Designing a nanobody against a phage repressor protein

The target is a phage repressor protein, or possibly one domain of it: MVVNTQKLKGKIVEKNTTQENVAKLCGMDRTTFYRKMKKGGDDFTIGEIHSMVSGIPLTKDEAMEIFF

The starting binder is a nanobody of 126 residues: EVQLVESGGGLVQAGDSLRLSCTASGRTDSLKVAAWFRQAPGKEREFVSVILLIYGLTDYADSVRGRFSISADSAKNTVYLQMNSLKPEDTAVYYCAVASVLRYREVYIPEKWAHWGQGTQVTVSS

Predicted structure:
């Protein structure tokens, strides 16, 4: 299953944050986050996904639509 | 070190249900993801289901979607696989796996998981 990066980007904007802020939540720099997004998101770790769900934040339903 | 023990397997008839359990002990507080895999005789170990432990996000192989349900009880350090409407083709040894660090795409690949249980046999007769 491919991560729905367009939906993730949409939620980042909707929740009034930035990809840079989300990168910080995940413990990575902005360049690494953009690279993972550009490659379709498959390289995010489970820990990074958990950080995004809690910190953006995403509901369980939103997270299921983005990651599964 | 993490130790995993599966239980709940057995011999059942087509259409029956079983619930498998996988209990983790040892250093369990860093675990983030758990999965069930299965291996039929003469075949490679294949993905069945995964659960991301903090938020309960789940996925399933297409062959079991709608029939199997994965869940976790963090208080008991236990992951469950509820298997309904069992078919003879579900016959396999079922293995539980856990991890602290995996990439999203790696969760479907048996060779990427480091911690495995011993397996529990499920046999479904027609």
């Amino acid at each position: 299953m491919v991560v729905n990066t367009q939906k993730l980007k949409g939620k980042i904007v909707e929740k009034n944050t930035t990809q840079e802020n989300v990168a910080k939540l995940c413990g990575m720099d902005r360049t690494t986050f953009y690279r993972k997004m550009k490659k379709g998101g498959d390289d995010f770790t489970i820990g990074e996904i958990h950080s995004m769900v809690s910190g953006i934040p995403l509901t369980k339903d939103e997270a299921m639509e983005i990651f599964f | 070190e993490v130790q995993l023990v599966e239980s709940g397997g057995g011999l059942v008839q087509a259409g029956d249900s079983l619930r498998l359990s996988c209990t983790a002990s040892g250093r369990t507080d860093s675990l983030k993801v758990a999965a069930w895999f299965r291996q039929a005789p003469g075949k490679e170990r294949e993905f069945v289901s995964v659960i991301l432990l903090i938020y309960g996000l789940t996925d399933y192989a297409d062959s079991v979607r709608g029939r199997f349900s994965i869940s976790a009880d963090s208080a008991k350090n236990t992951v469950y696989l509820q298997m309904n409407s069992l078919k003879p083709e579900d016959t396999a040894v079922y293995y539980c796996a856990v991890a602290s660090v995996l990439r999203y795409r790696e969760v479907y690949i048996p060779e990427k998981w480091a911690h495995w249980g011993q397996g529990t046999q499920v046999t479904v007769s027609s």

Residues are numbered sequentially along each chain, not by an antibody scheme. Every structure and outcome here is a computed prediction, with no measured affinity behind it.

The site on the target combines a largely hydrophobic patch (I46, I49, A63, M64, F67 and F68), the neighbouring H50, and a loop from D42 to T45 that begins with two acidic residues. The binder's CDR1 touches target I46 and G47, CDR2 covers H50 and part of the patch, and CDR3 follows the loop and reaches into the patch.

Step 1. Binder R105, in CDR3, rests against target D42, shares a backbone hydrogen bond with it, and forms a salt bridge with D43. After R105N, how well does the nanobody bind? Result: probably about as well as before, and the starting design remains the best design so far. Asparagine keeps the D42 contacts and loses the salt bridge, which therefore seems to add little.

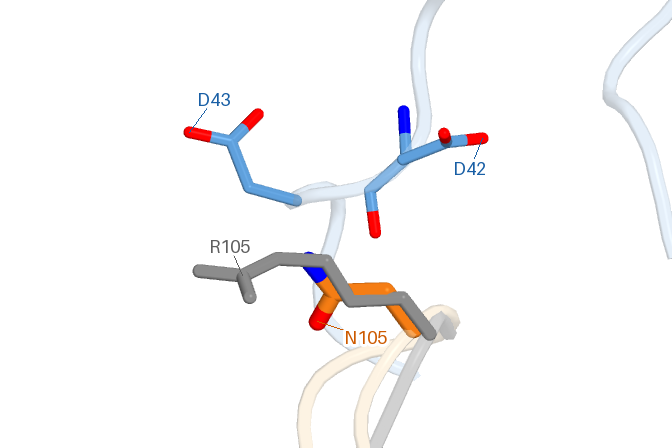
R105N beside target D42 and D43, with the old side chain gray, the new one orange and the target's residues blue. Each close-up shows one of several predicted models, with close polar atoms joined by dashes; the text counts only contacts that most of the models share.

Step 2. Binder L52, in CDR2, nestles among target I46, H50 and F68. Say we introduce L52Y: gain, loss or no real change? Result: a large predicted loss, so leucine stays. The variant has no reliable modelled position on the target. Tyrosine may be too bulky for this space.

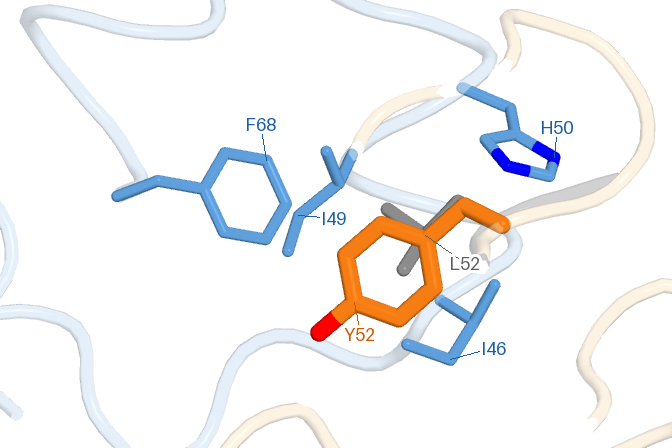
L52Y among target I46, I49, H50 and F68.

Step 3. Binder L57, in CDR2, lies against target A63, M64 and F68, while binder L102, in CDR3, makes a backbone hydrogen bond with target I46. Does L57I/L102D make the binder less sticky? Result: yes, it is predicted to be less sticky, and the pair is dropped. Its placement is uncertain. Either isoleucine's different branching or a charge near the hydrophobic patch could be responsible.

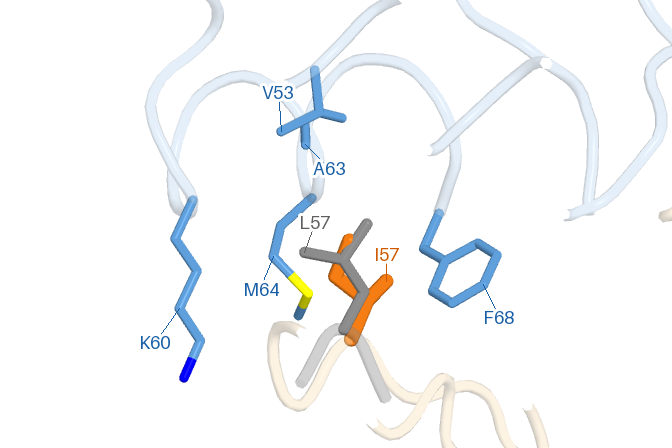
L57I near target K60, A63, M64 and F68.

Step 4. Binder L52 and L57 both touch target F68. Does L52I/L57F affect binding? Result: it seems to, as predicted binding weakens sharply, and both leucines stay. No dependable complex emerges. Both replacements are hydrophobic, which suggests that shape matters here too, though their effects cannot be separated.

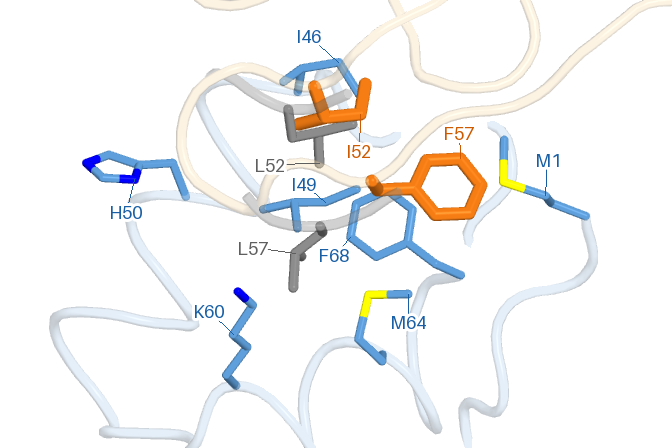
L52I/L57F with target I46, H50, M64 and F68.

Step 5. In CDR1, binder K32 touches target G47, and binder V33 touches target I46. Is K32P/V33A a downgrade from the best design so far? Result: yes, a predicted downgrade, and it is set aside. P32 meets target I46, A33 only grazes it, and binder Y55 loses contact with target H50. Stiffening and trimming CDR1 together may shift the neighbouring loop.

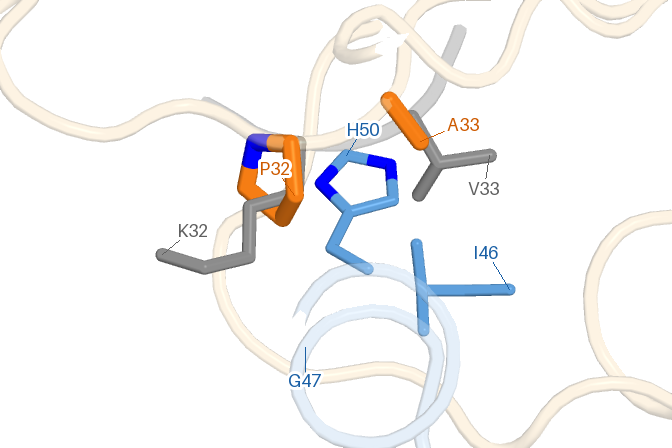
K32P/V33A beside target I46, G47 and H50.

Step 6. Binder Y55, in CDR2, covers target H50, V53 and S54, and binder L102 bonds to the backbone of target I46. How well does the nanobody bind after Y55W/L102H? Result: probably less well, so neither is kept. The model cannot place the variant with confidence, leaving no contacts to show which new ring is at fault.

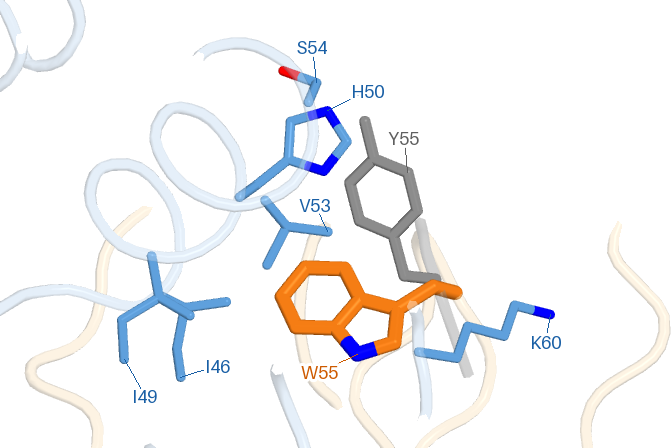
Y55W near target H50, V53 and S54.

Step 7. Suppose we make L57M alone, where the binder meets target A63, M64 and F68. Gain, loss or no real change? Result: no real change is predicted, and leucine stays. Methionine reaches the same target residues, plausibly because its flexible hydrophobic chain adapts to leucine's space.

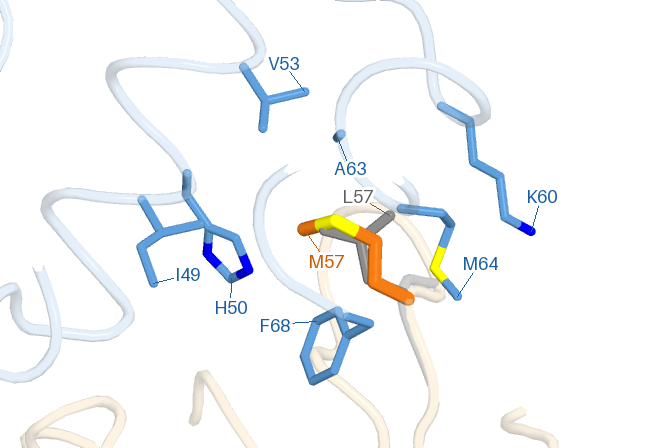
L57M with target A63, M64 and F68.

Step 8. Binder L102 holds target I46 through its backbone. With L102V, does the binder become less sticky? Result: yes, in the prediction, so leucine is retained. The I46 bond survives, but binder R105 loses its backbone bond to target D42, and binder Y104 stops touching D42. Binder R103 trades packing for a salt bridge with target D43, and binder L57 reaches target K60. Valine branches close to the backbone and may distort CDR3.

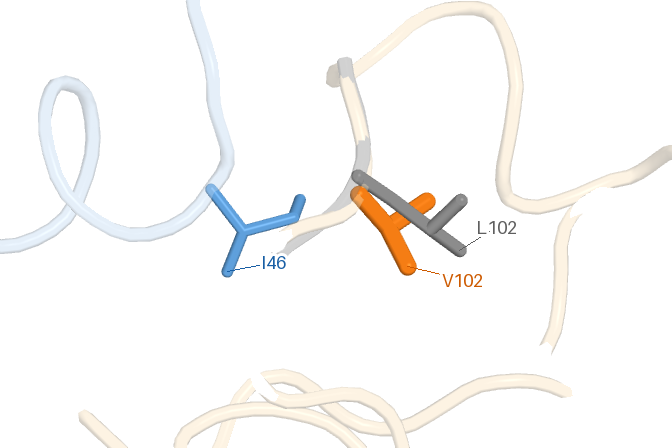
L102V beside target I46.

Step 9. In CDR2, binder V50 just brushes target F68, while binder L57 sits against target A63, M64 and F68. Does V50D/L57F alter binding? Result: it seems to, with a steep predicted decline, and the pair is discarded. No trustworthy binding arrangement appears. Burying a charge could be costly, as could crowding by phenylalanine, which also features in step 4.

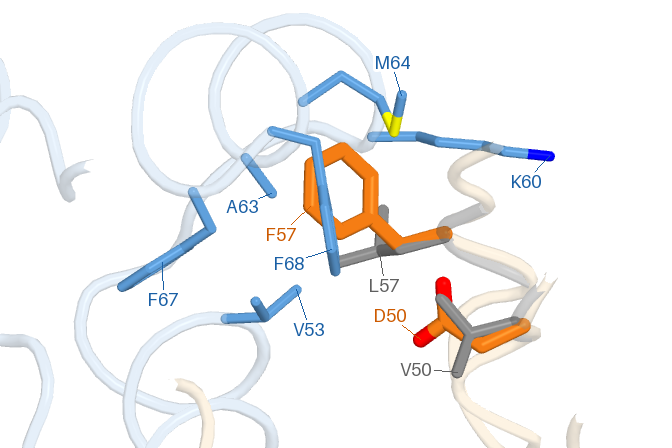
V50D/L57F laid onto the earlier design's pose, near target A63, M64, F67 and F68.

Step 10. Binder K32 contacts target G47, and binder I54, in CDR2, leans on target H50. Should K32P/I54E count as a downgrade? Result: no, it is computed to be a lateral move, and is not carried forward. P32 again meets target I46, while E54 keeps the H50 contact and adds a hydrogen bond. Proline thus seems tolerable here, unless glutamate masks its cost.

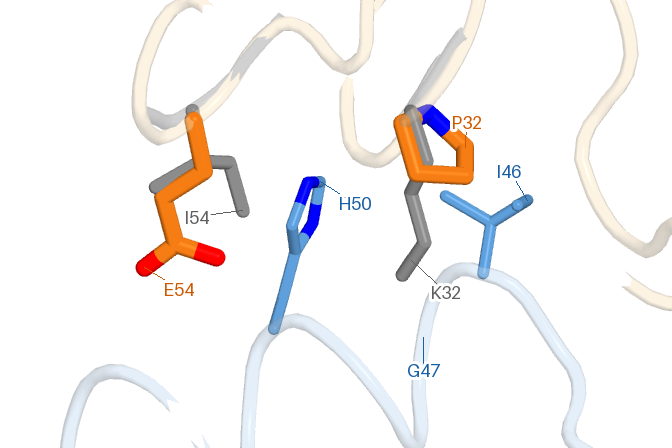
K32P/I54E with target I46, G47 and H50.

Step 11. Binder K32 sits by target G47, and binder L52 by target I46, H50 and F68. After K32S/L52Y, how well does the nanobody bind? Result: probably far less well, so the starting design stands. The modelled placement is unreliable. Step 2 suggests that L52Y is enough to explain the loss.

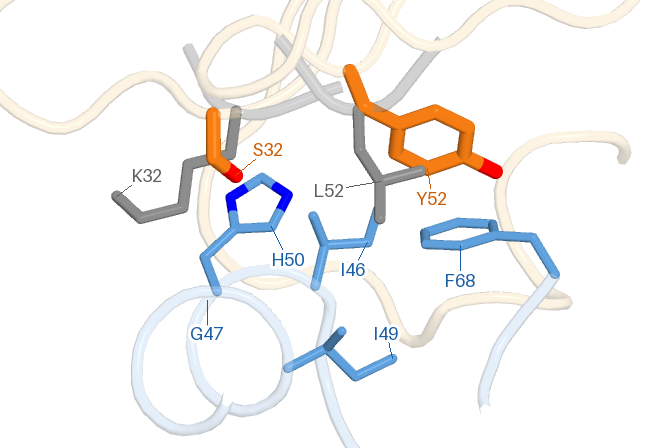
K32S/L52Y near target I46, G47, H50 and F68.

Step 12. Say we build in K32N/L57V, replacing the binder's contacts with target G47 and with A63, M64 and F68. Gain, loss or no real change? Result: a predicted loss, and neither is adopted. The complex is too uncertain to read. Valine may fill the patch poorly, but asparagine could also contribute.

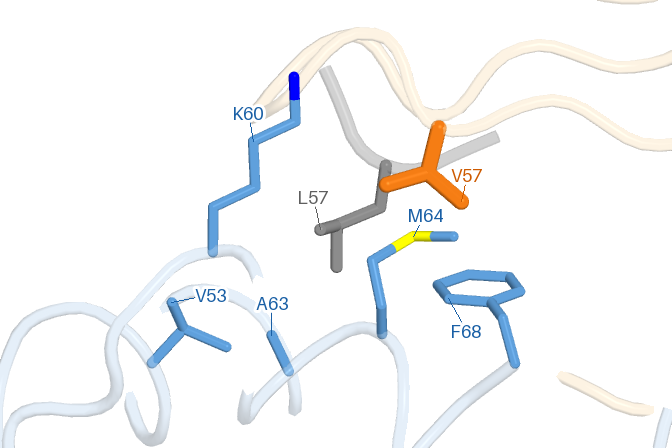
L57V beside target A63, M64 and F68.

Step 13. Binder I54 touches target H50, while binder V101, in CDR3, has no lasting contact. Does I54K/V101Y make the binder less sticky? Result: no, it is predicted to be much stickier and becomes the best design so far. K54 still touches H50, Y101 reaches target T45, and binder R103 gains a salt bridge with target D43. The larger ring plausibly extends the interface, though the credit belongs to the pair.

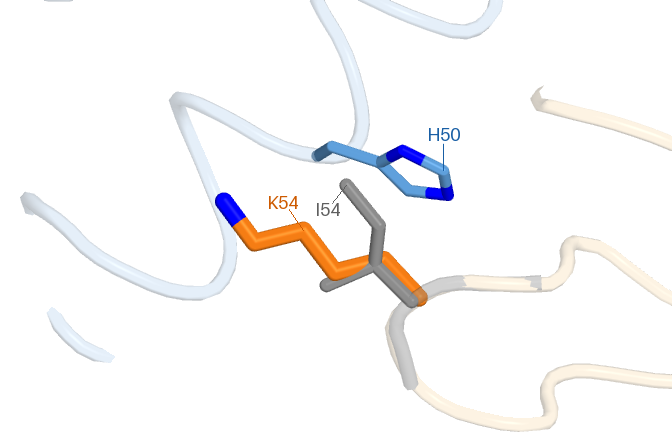
I54K beside target H50.

Step 14. In CDR2, binder L53 only grazes target H50, and binder T58 skims target M64 and F68. Does L53D/T58S affect binding? Result: it seems to, as computed binding weakens greatly, and both are rejected. D53 makes no consistent contact, S58 remains peripheral, and target H50 touches binder K32 in place of K54. The new charge may rearrange CDR2, but these shifts hardly explain so large a loss.

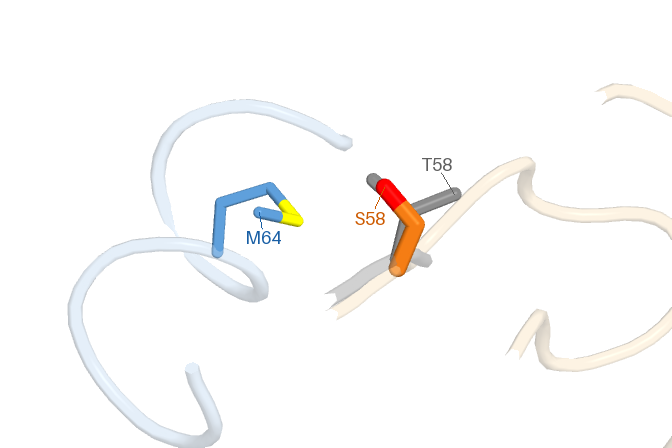
T58S near target M64.

Step 15. Binder Y55 lies over target H50, V53 and S54, and binder R105 engages target D42 and D43. Is Y55D/R105G a downgrade? Result: no, a predicted upgrade, and both replacements carry forward. D55 hydrogen-bonds to H50 and still touches V53. G105 keeps the backbone bond to D42 and binder Y104 adds another, although the salt bridges to D43 disappear. The polar bond to H50, glycine's backbone freedom, or both may help.

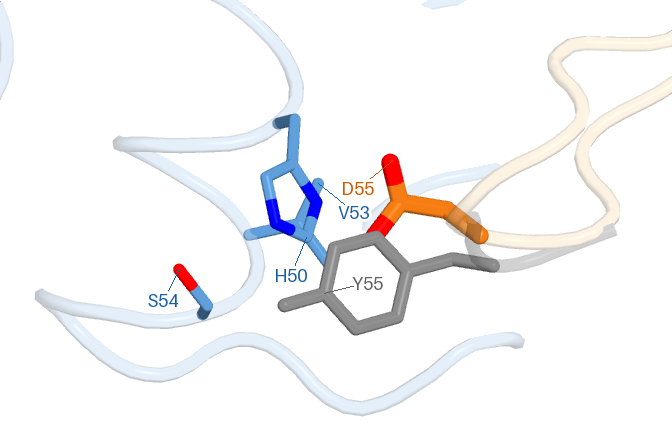
Y55D with target H50, V53 and S54.

Step 16. Binder Y104, in CDR3, touches target M1, V2, V3, D42, I49, F67 and F68, and hydrogen-bonds to the backbones of D42, F44 and F67. After Y104L, how well does the nanobody bind? Result: probably better, making this the best design so far. L104 keeps the backbone bonds to D42 and F44 and the packing against I49, F67 and F68. The other contacts go, and binder V107 leaves target I46. Leucine may fit the hydrophobic recess with less strain.

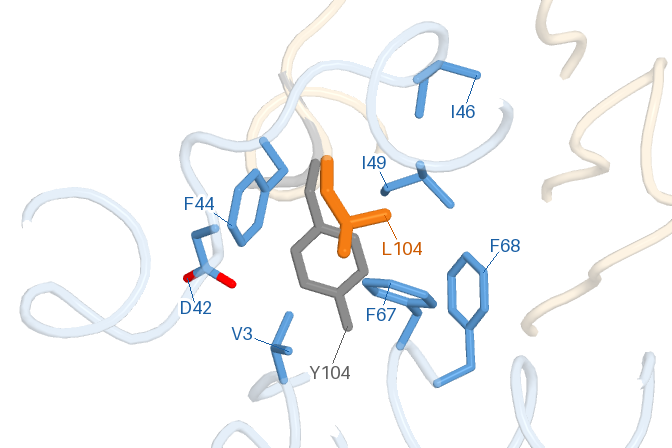
Y104L among target D42, F44, I49, F67 and F68.

Step 17. Binder T58 skims target M64 and F68, and binder L104 sits against target I49, F67 and F68. With T58L/L104I, is there a gain, a loss or no real change? Result: no real change is expected, and the pair is not kept. L58 stays peripheral, while binder V50 meets F68. I104 touches target D42, I46, I49 and F68, keeping the backbone bond to F44 but not D42. The recess appears to accept either aliphatic shape.

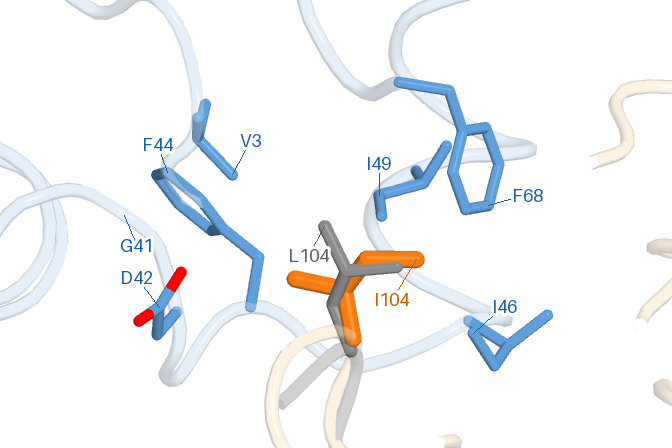
L104I among target D42, F44, I46, I49 and F68.

Step 18. Binder G105 bonds to the backbone of target D42, while binder W113, also in CDR3, has no persistent contact. Does G105R/W113Y make the binder less sticky? Result: no, it is modelled as about equally sticky, so the design is unchanged. Binder R105 and R103 regain salt bridges to target D43, Y113 stays disengaged, and binder V107 takes over from V33 against target I46. As in step 1, pairing charges with D43 seems to offer little.

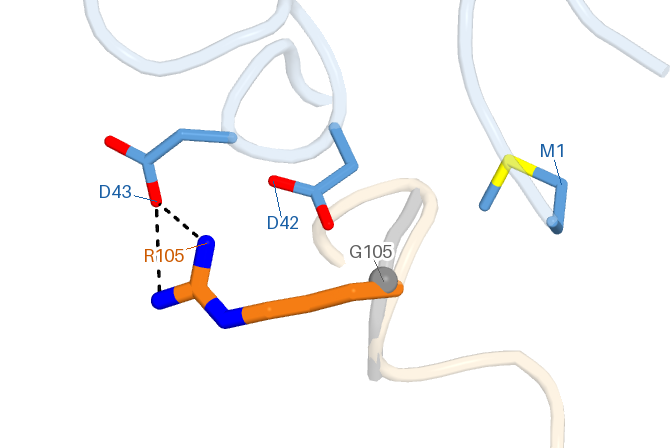
G105R near target M1, D42 and D43.

Step 19. Binder V33 touches target I46, and binder K54 touches target H50. Does V33A/K54Q affect binding? Result: it does not appear to in the prediction, and neither is adopted. Q54 keeps the H50 contact. A33 scarcely reaches I46, but binder L102 now rests against it, perhaps compensating. A positive charge at binder position 54 seems unnecessary.

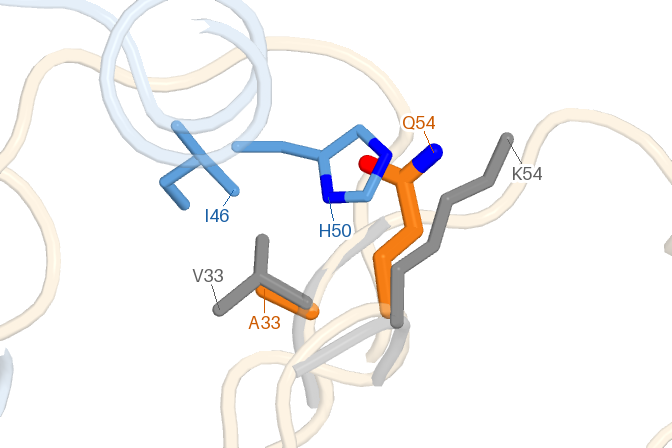
V33A/K54Q with target I46 and H50.

The best design overall comes from step 16, carries I54K/Y55D/V101Y/Y104L/R105G, and is predicted to bind far better than the start.

Its sequence is: EVQLVESGGGLVQAGDSLRLSCTASGRTDSLKVAAWFRQAPGKEREFVSVILLKDGLTDYADSVRGRFSISADSAKNTVYLQMNSLKPEDTAVYYCAVASYLRLGEVYIPEKWAHWGQGTQVTVSS

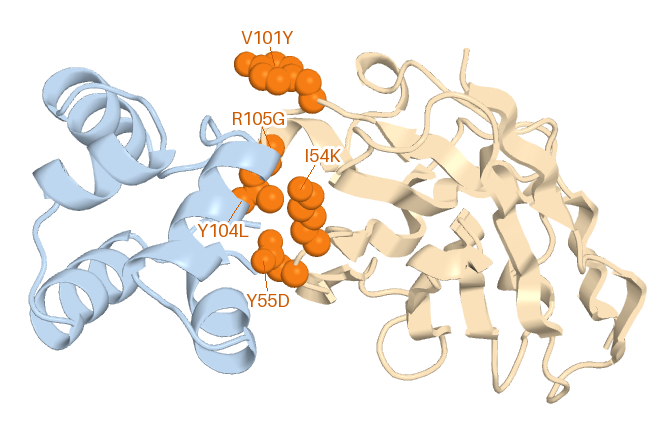
The whole final complex, with the target pale blue, the binder pale orange and the side chains that differ from the start as orange spheres.

The predictions favor a binder whose CDR3 pairs backbone to backbone with target D42, F44 and I46, through binder positions 102, 104 and 105. They prefer leucine to valine at 102 and a compact aliphatic side chain to tyrosine at 104. Binder Y101, against target T45, and binder G105 each belong to a favorable pair. Salt bridges to target D43 appear dispensable.

In CDR2, the predictions favor leucine at 52, against target I46 and F68, and leucine or methionine at 57, against target A63, M64 and F68. Target H50 accepts polar partners: lysine, glutamine or glutamate at binder position 54 and a hydrogen-bonding aspartate at 55, each seen only alongside another replacement.

The clearest things to avoid in the binder are L52Y and L102V, each predicted to weaken binding alone. Less certainly, because the evidence comes from pairs, the predictions disfavor aspartate at 50, 53 or 102, phenylalanine, isoleucine or valine at 57, and the combinations K32P/V33A and Y55W/L102H.